Mutating a nanobody against a RelE family toxin

The target was the RelE family toxin of a toxin-antitoxin system from Bacteroidota.

Target sequence: MDKVREVIAYQNHFENFLRKQTEKVQNKIYKVIEAIETLERVPETYLKPIKTKKGLFEARIQLGSNIWRVFCFFDKGKLVILLNGFQKKSQKTPPKEIEKASKLMDQYFAEKDPEKKKRTKK

Starting nanobody, numbered sequentially along the chain: QVQLQESGGGLVQPGGSLRLSCAASGFTLSGYPMSWVRQAPGEGREWVSYIHAIVGKAYYADSVKGRFTIARDNVKNTLYLLMDSLKSDDTAVYYCARGRPGSGYYYKIDGLDVWGQGTQVTVSS

Folding the sequences together gives this model.
Amino acid sequence: MDKVREVIAYQNHFENFLRKQTEKVQNKIYKVIEAIETLERVPETYLKPIKTKKGLFEARIQLGSNIWRVFCFFDKGKLVILLNGFQKKSQKTPPKEIEKASKLMDQYFAEKDPEKKKRTKK
Amino acid sequence: QVQLQESGGGLVQPGGSLRLSCAASGFTLSGYPMSWVRQAPGEGREWVSYIHAIVGKAYYADSVKGRFTIARDNVKNTLYLLMDSLKSDDTAVYYCARGRPGSGYYYKIDGLDVWGQGTQVTVSS
Repeated sequence: MDKVREVIAYQNHFENFLRKQTEKVQNKIYKVIEAIETLERVPETYLKPIKTKKGLFEARIQLGSNIWRVFCFFDKGKLVILLNGFQKKSQKTPPKEIEKASKLMDQYFAEKDPEKKKRTKK
Repeated sequence: QVQLQESGGGLVQPGGSLRLSCAASGFTLSGYPMSWVRQAPGEGREWVSYIHAIVGKAYYADSVKGRFTIARDNVKNTLYLLMDSLKSDDTAVYYCARGRPGSGYYYKIDGLDVWGQGTQVTVSS
């Protein structure tokens, strides 16, 4: 199956999250990531933008009644960068998880573009 | 500091097997595409195999398909190349290399941004 996007991870956040999951959940997470890599249009059941942070997305994983989210964002060239993940235990996404993902995304771009890093200092 | 260090090379007879290791430090190996590249004496560098980040789908040069296996151990943060049915043509210095994210060219030298020092594999009777 040909890939239309490349998925990588920033630092160790995704790997640390993934390692805590059972094999069955890991396989489901991999299925969602493979869909992101291969589908020209990714259904919202797999990938949805976060309304409160421009550019931030959540990969959406469900197994039975259990729900996981992995935050991610796009870099140019159809590159997708995975960040932190969590198991959703209530209907509301914890603001702390969105804040962590937002900070990680900002760190990624600051490290990649030193000119942007300089502009964010006061 | 991002670094790669290969080991496990050596002298082996035709038909033999060898396992190369590539220890990664300064980054999480499973989060990046990773390649093996080899260079025979007097030759240019030849791509051998790569493994995609995360899901870990593997690809091989035609010259090694069915004989070589790329693998990784995420706990040890180590990449492997398992080489079976070795031939004299496999004699080379073998390098592991990290793919430049978003390049799309992990089978080409210019798609790789971090290199190890190399380990010698010699297949001789």

All structures and binding effects described here were computed, and none was measured.

The first mutant carried isoleucine in place of Leu29 in the binder's CDR1, and its affinity was estimated to be lower than that of the starting design, which remained the baseline. Leu29 had made no steady contact with the target, yet the mutant could not be placed on it with confidence. The contacts did not explain the loss.

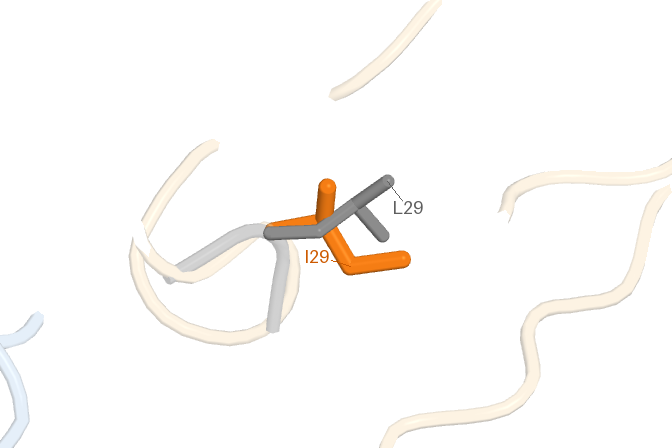
Isoleucine (orange) in place of Leu29 (gray), overlaid on the baseline pose, with no target residue (blue in other close-ups) near enough to draw. Here and below, any dashes link polar atoms that lie close in one sampled model; the text counts only contacts that most of the models share.

With glycine in place of Tyr106 in CDR3, the predicted result was a loss of binding. The tyrosine had rested against target Glu6 and formed a hydrogen bond with it. Glycine has no side chain to do either, which may be why no reliable complex emerged.

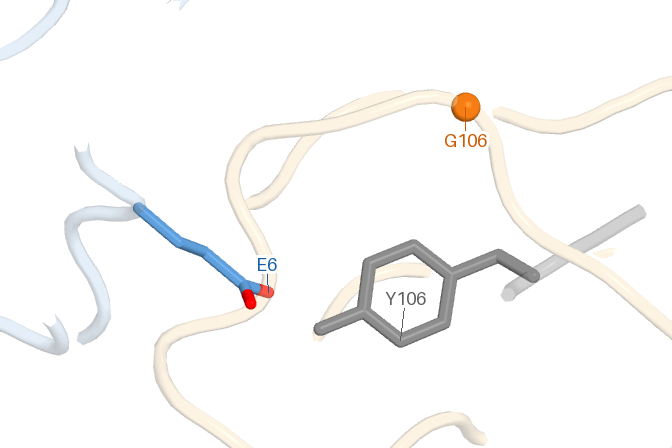
Glycine in place of Tyr106, overlaid on the baseline pose beside target Glu6.

Arginine in place of Gly56 in CDR2, together with serine in place of Gly102 in CDR3, compromised predicted affinity. Gly56 had lacked a steady partner, whereas the Gly102 backbone had hydrogen-bonded to target Glu6. Serine might have disturbed that bond, but the mutant's orientation was uncertain and neither mutation could be blamed alone.

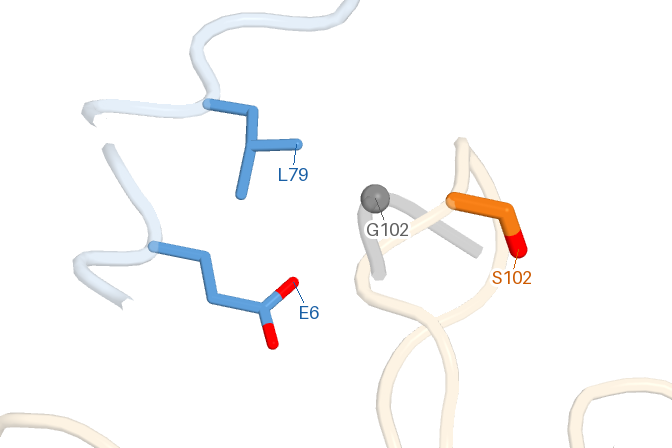
Serine in place of Gly102, overlaid on the baseline pose with target Glu6 and Leu79.

The affinity of a mutant with asparagine in place of Pro33 in CDR1 was estimated to fall below the baseline's. Proline had only grazed target Glu6 and Ile8, and the mutant had no dependable pose. The rigid ring may have mattered more for loop shape than for direct contact.

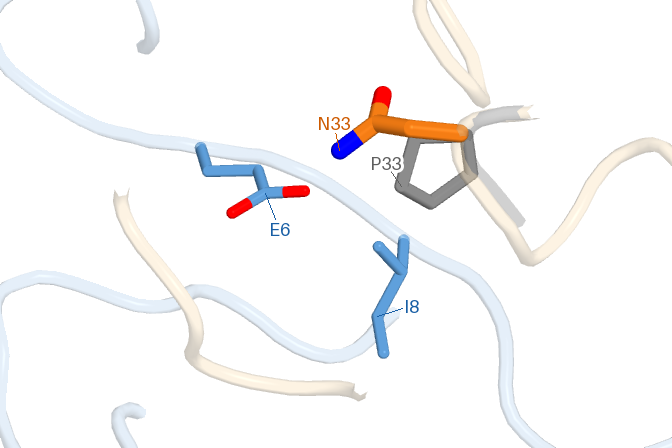
Asparagine in place of Pro33, overlaid on the baseline pose with target Glu6 and Ile8.

When the binder took on methionine in place of Ala53 in CDR2, the computed result was weaker binding. Alanine's methyl group had lain against Ile8, on a strand of the target. No convincing fit was found with methionine, suggesting too little room for a long side chain.

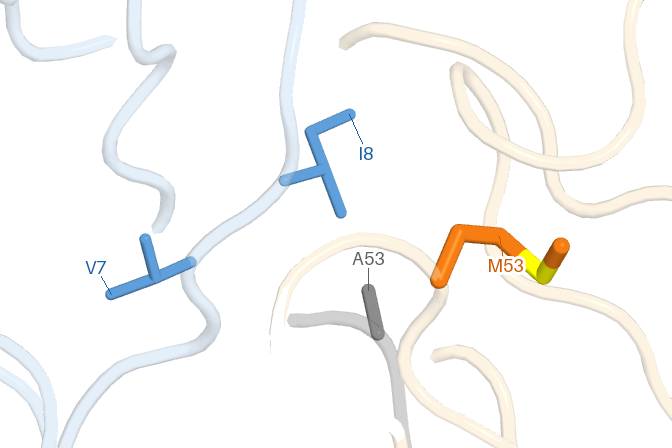
Methionine in place of Ala53, with target Val7 and Ile8.

Glutamate in place of His52 in CDR2 boosted predicted affinity. Histidine had simply leaned against Lys3, in a target loop, while glutamate formed a salt bridge with it. The new carboxylate also lay near the like charge of target Glu37, but the attraction apparently outweighed that repulsion. This mutant became the baseline.

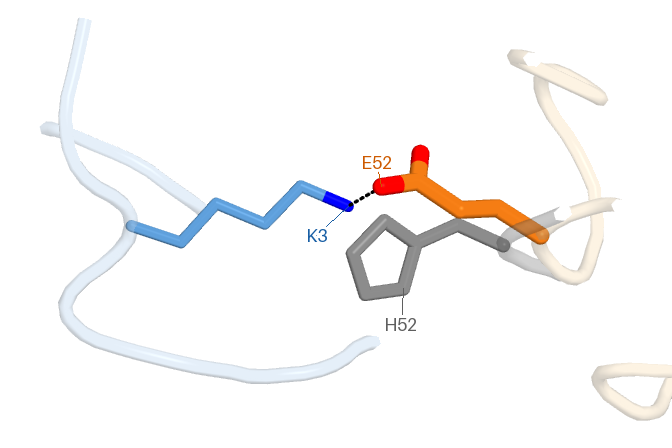
Glutamate in place of His52, with target Lys3.

With tyrosine in place of Gly102, affinity was estimated to be far lower than that of the new baseline. Glycine lets a backbone approach its partner closely, as this one had in bonding to target Glu6. An aromatic ring plausibly blocked that approach, although the mutant's position was too uncertain to tell.

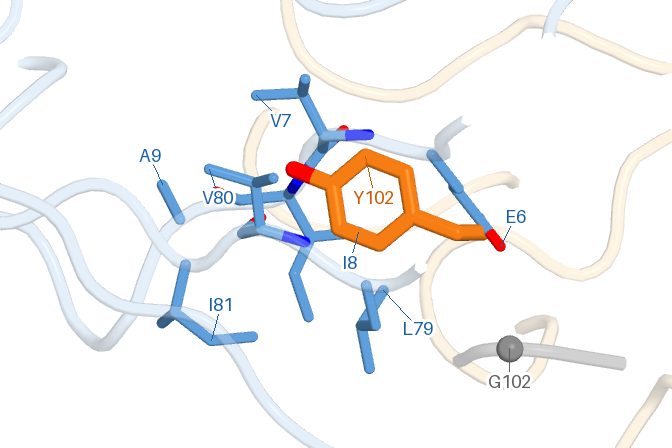
Tyrosine in place of Gly102, overlaid on the baseline pose with target Glu6 to Ala9 and Leu79 to Ile81.

Introducing isoleucine in place of Tyr32 in CDR1 and valine in place of Ala53 led to a large predicted loss of binding. Tyr32 had only brushed target Ala9, while Ala53 had sat against target Ile8. The mutant gave no trustworthy complex. Crowding by the branched valine would agree with the methionine result, but the lost tyrosine could also have contributed.

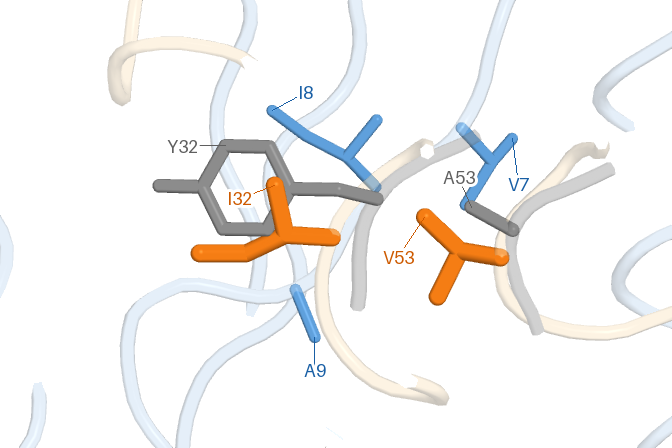
Valine in place of Ala53 and isoleucine in place of Tyr32, with target Val7, Ile8 and Ala9.

Proline in place of Gly56 raised the computed affinity. Where glycine had made no lasting contact, the proline ring settled against Tyr30 on a target helix. Proline pairs well with aromatic rings, and it may also have stiffened CDR2 in a useful shape. Pro56 joined Glu52 in the baseline.

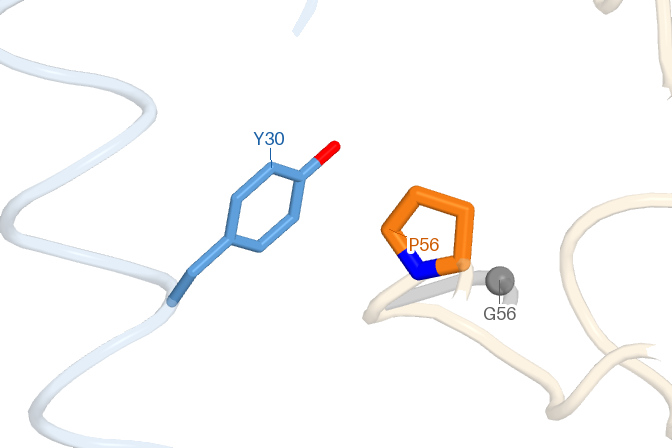
Proline in place of Gly56, with target Tyr30.

A mutant with tyrosine in place of Gly31 in CDR1 had an estimated affinity far below the baseline's. Gly31 had shared a backbone-to-backbone hydrogen bond with Ala9 on the target strand. Such bonds require two main chains to lie close together, and the lack of a credible mutant pose suggested that the bulky ring interfered.

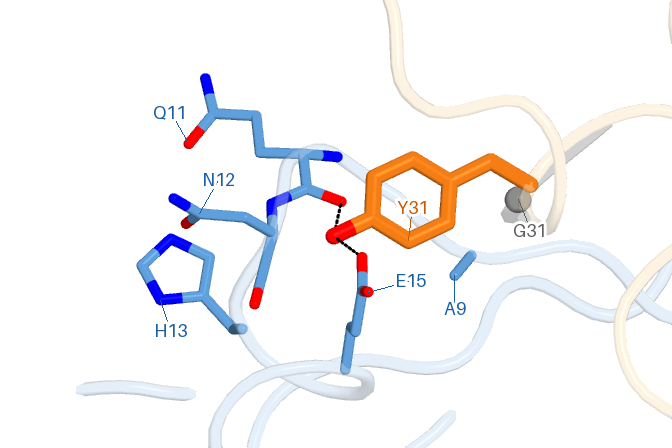
Tyrosine in place of Gly31, with target Ala9, Gln11, Asn12, His13 and Glu15.

When the binder was given asparagine in place of Tyr106, the predicted result was essentially no change in binding. Asparagine kept neither the packing nor the hydrogen bond with target Glu6, but binder Tyr105 now lay against that glutamate and binder Tyr107 bonded to it. Framework Asn74 also gained a hydrogen bond to target Glu15. These contacts seemed to compensate, in a way not seen with the more flexible glycine. The baseline kept Tyr106.

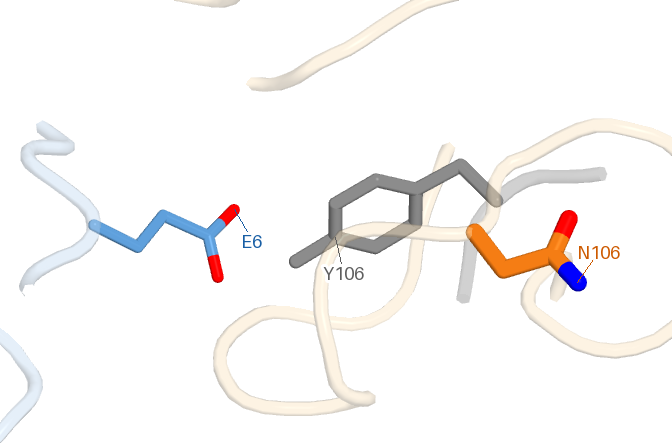
Asparagine in place of Tyr106, with target Glu6.

Tyrosine in place of Lys57 in CDR2, combined with lysine in place of Pro101 in CDR3, severely compromised predicted affinity. Lys57 had no steady partner at this stage, while Pro101 had nestled against target Ile8 and Leu79. A charge on that hydrophobic patch was a plausible cause, but the mutant could not be positioned reliably and the mutations were not tested separately.

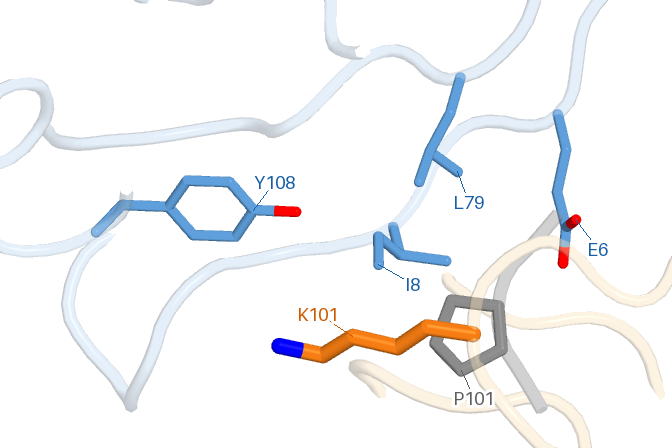
Lysine in place of Pro101, with target Glu6, Ile8, Leu79 and Tyr108.

With aspartate in place of Tyr105 and glutamine in place of Asp113, both in CDR3, affinity was estimated to be higher than the baseline's. Neither position made steady contact with the target before or after, so their contacts offered no explanation, and the credit could not be divided. Both mutations were carried forward.

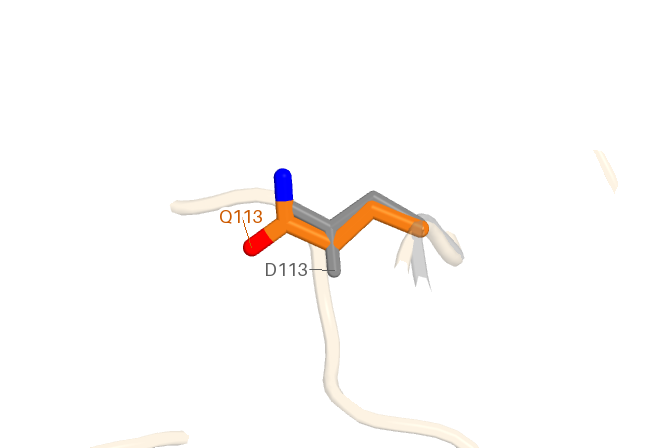
Glutamine in place of Asp113, with no target residue near enough to draw.

Giving the binder tyrosine in place of Val55 in CDR2 produced a large loss of computed binding. Valine had fitted against Tyr30, Ile33 and Glu34 on the target helix, of which tyrosine retained only Tyr30. Binder Ile54 also parted from target Ile33, and Pro56 from target Tyr30, as though the larger ring had pried the loop away. In CDR1, Thr28 gained a hydrogen bond to the backbone of target Asn12 but lost its packing against target Glu15.

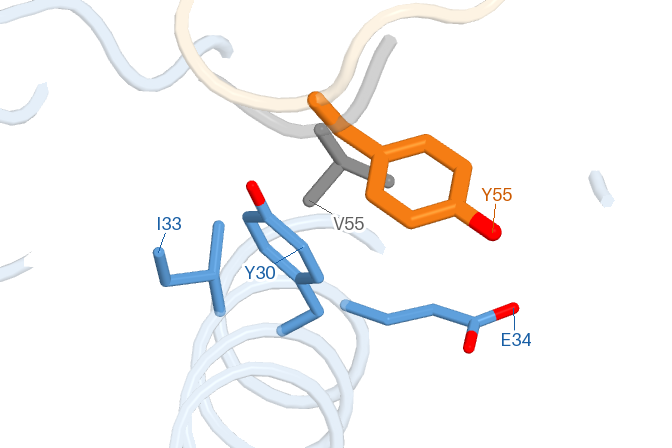
Tyrosine in place of Val55, with target Tyr30, Ile33 and Glu34.

Aspartate in place of Gly31 sharply reduced predicted affinity. Glycine's backbone had bonded to target Ala9, and again the mutant lacked a well-defined pose. Similar losses with two such different side chains suggested that the position depended on glycine's small size or backbone freedom.

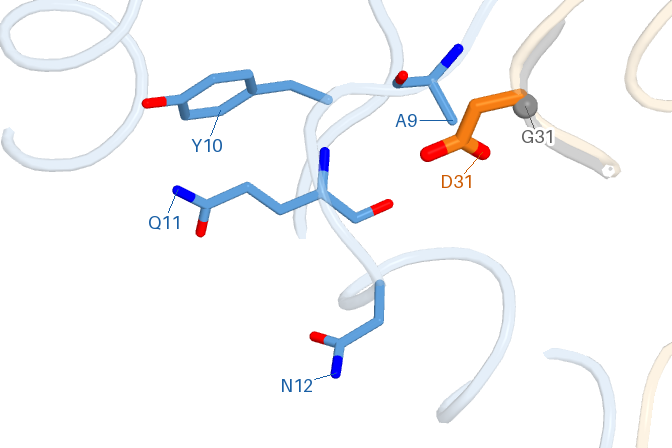
Aspartate in place of Gly31, overlaid on the baseline pose with target Ala9, Tyr10, Gln11 and Asn12.

The affinity of a mutant with proline in place of Ala53 was estimated to be lower than the baseline's. Alanine's packing against target Ile8 gave way to glancing contact with Val7 and Ile8, and binder Val55 lost touch with target Ile33. Although compact, proline restricts the backbone and may have shifted the loop.

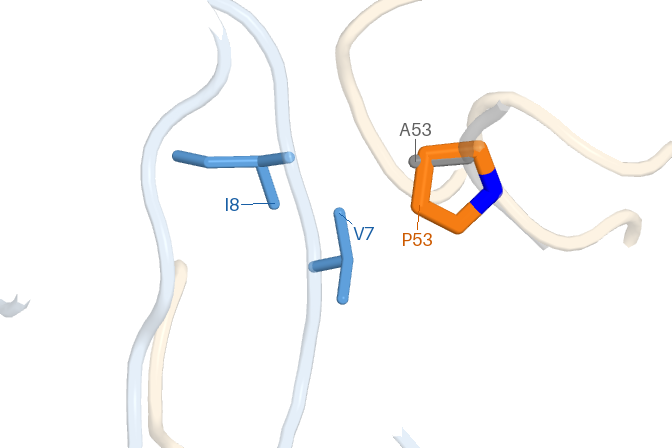
Proline in place of Ala53, with target Val7 and Ile8.

With arginine in place of Pro56, the predicted result was a large loss of binding. Arginine scarcely touched target Tyr30, where proline had rested. Binder Ile54 gained contact with that ring, but Val55 lost it, and Lys57 lost a salt bridge it had by then formed with target Glu34. The long, flexible residue probably supplied neither proline's packing surface nor its hold on loop shape.

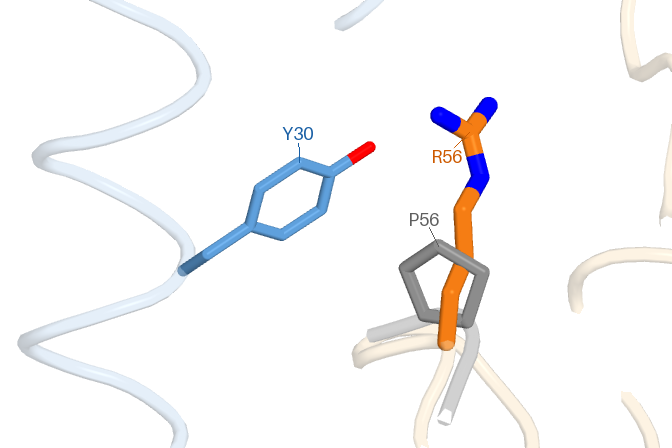
Arginine in place of Pro56, with target Tyr30.

The best design overall therefore carried Glu52, Pro56, Asp105 and Gln113. It was predicted to bind far better than the starting nanobody, with moderate confidence in the modelled interface.

Final sequence: QVQLQESGGGLVQPGGSLRLSCAASGFTLSGYPMSWVRQAPGEGREWVSYIEAIVPKAYYADSVKGRFTIARDNVKNTLYLLMDSLKSDDTAVYYCARGRPGSGDYYKIDGLQVWGQGTQVTVSS

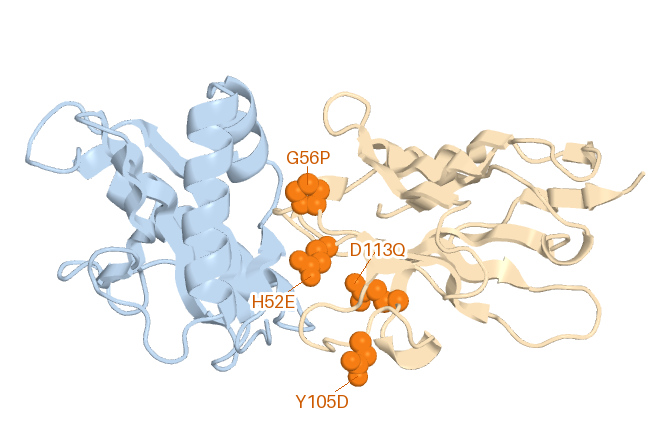
The final complex, with the target pale blue, the binder pale orange and the side chains that differ from the start as orange spheres.

Taken together, the predictions favored a closely fitting, largely hydrophobic CDR2. Its small Ala53 met target Ile8, its Ile54 lay among target Val7, Ile8, Ala9, Phe14, Ile33 and Leu82, and its compact Val55 and Pro56 met the helix around target Tyr30. Complementary charges flanked this patch, with binder Glu52 facing target Lys3 and binder Lys57 facing target Glu34.

In the other loops, the predictions favored glycine at binder positions 31 and 102, whose backbones bonded to target Ala9 and Glu6, and retained the nonpolar Pro101 against target Ile8 and Leu79. The binder's small polar Thr28, Ser30 and Asn74 gathered around target Glu15. Target Glu6 appeared to prefer a tyrosine partner, whether Tyr106 or its neighbors, while Asp105 and Gln113 were favored as a pair for reasons left unclear. The predictions argued against adding side chains at positions 31 and 102, enlarging residues 53 or 55, exchanging Pro56 for arginine, and assuming that residues with little target contact, such as Leu29 and Pro33, were free to change.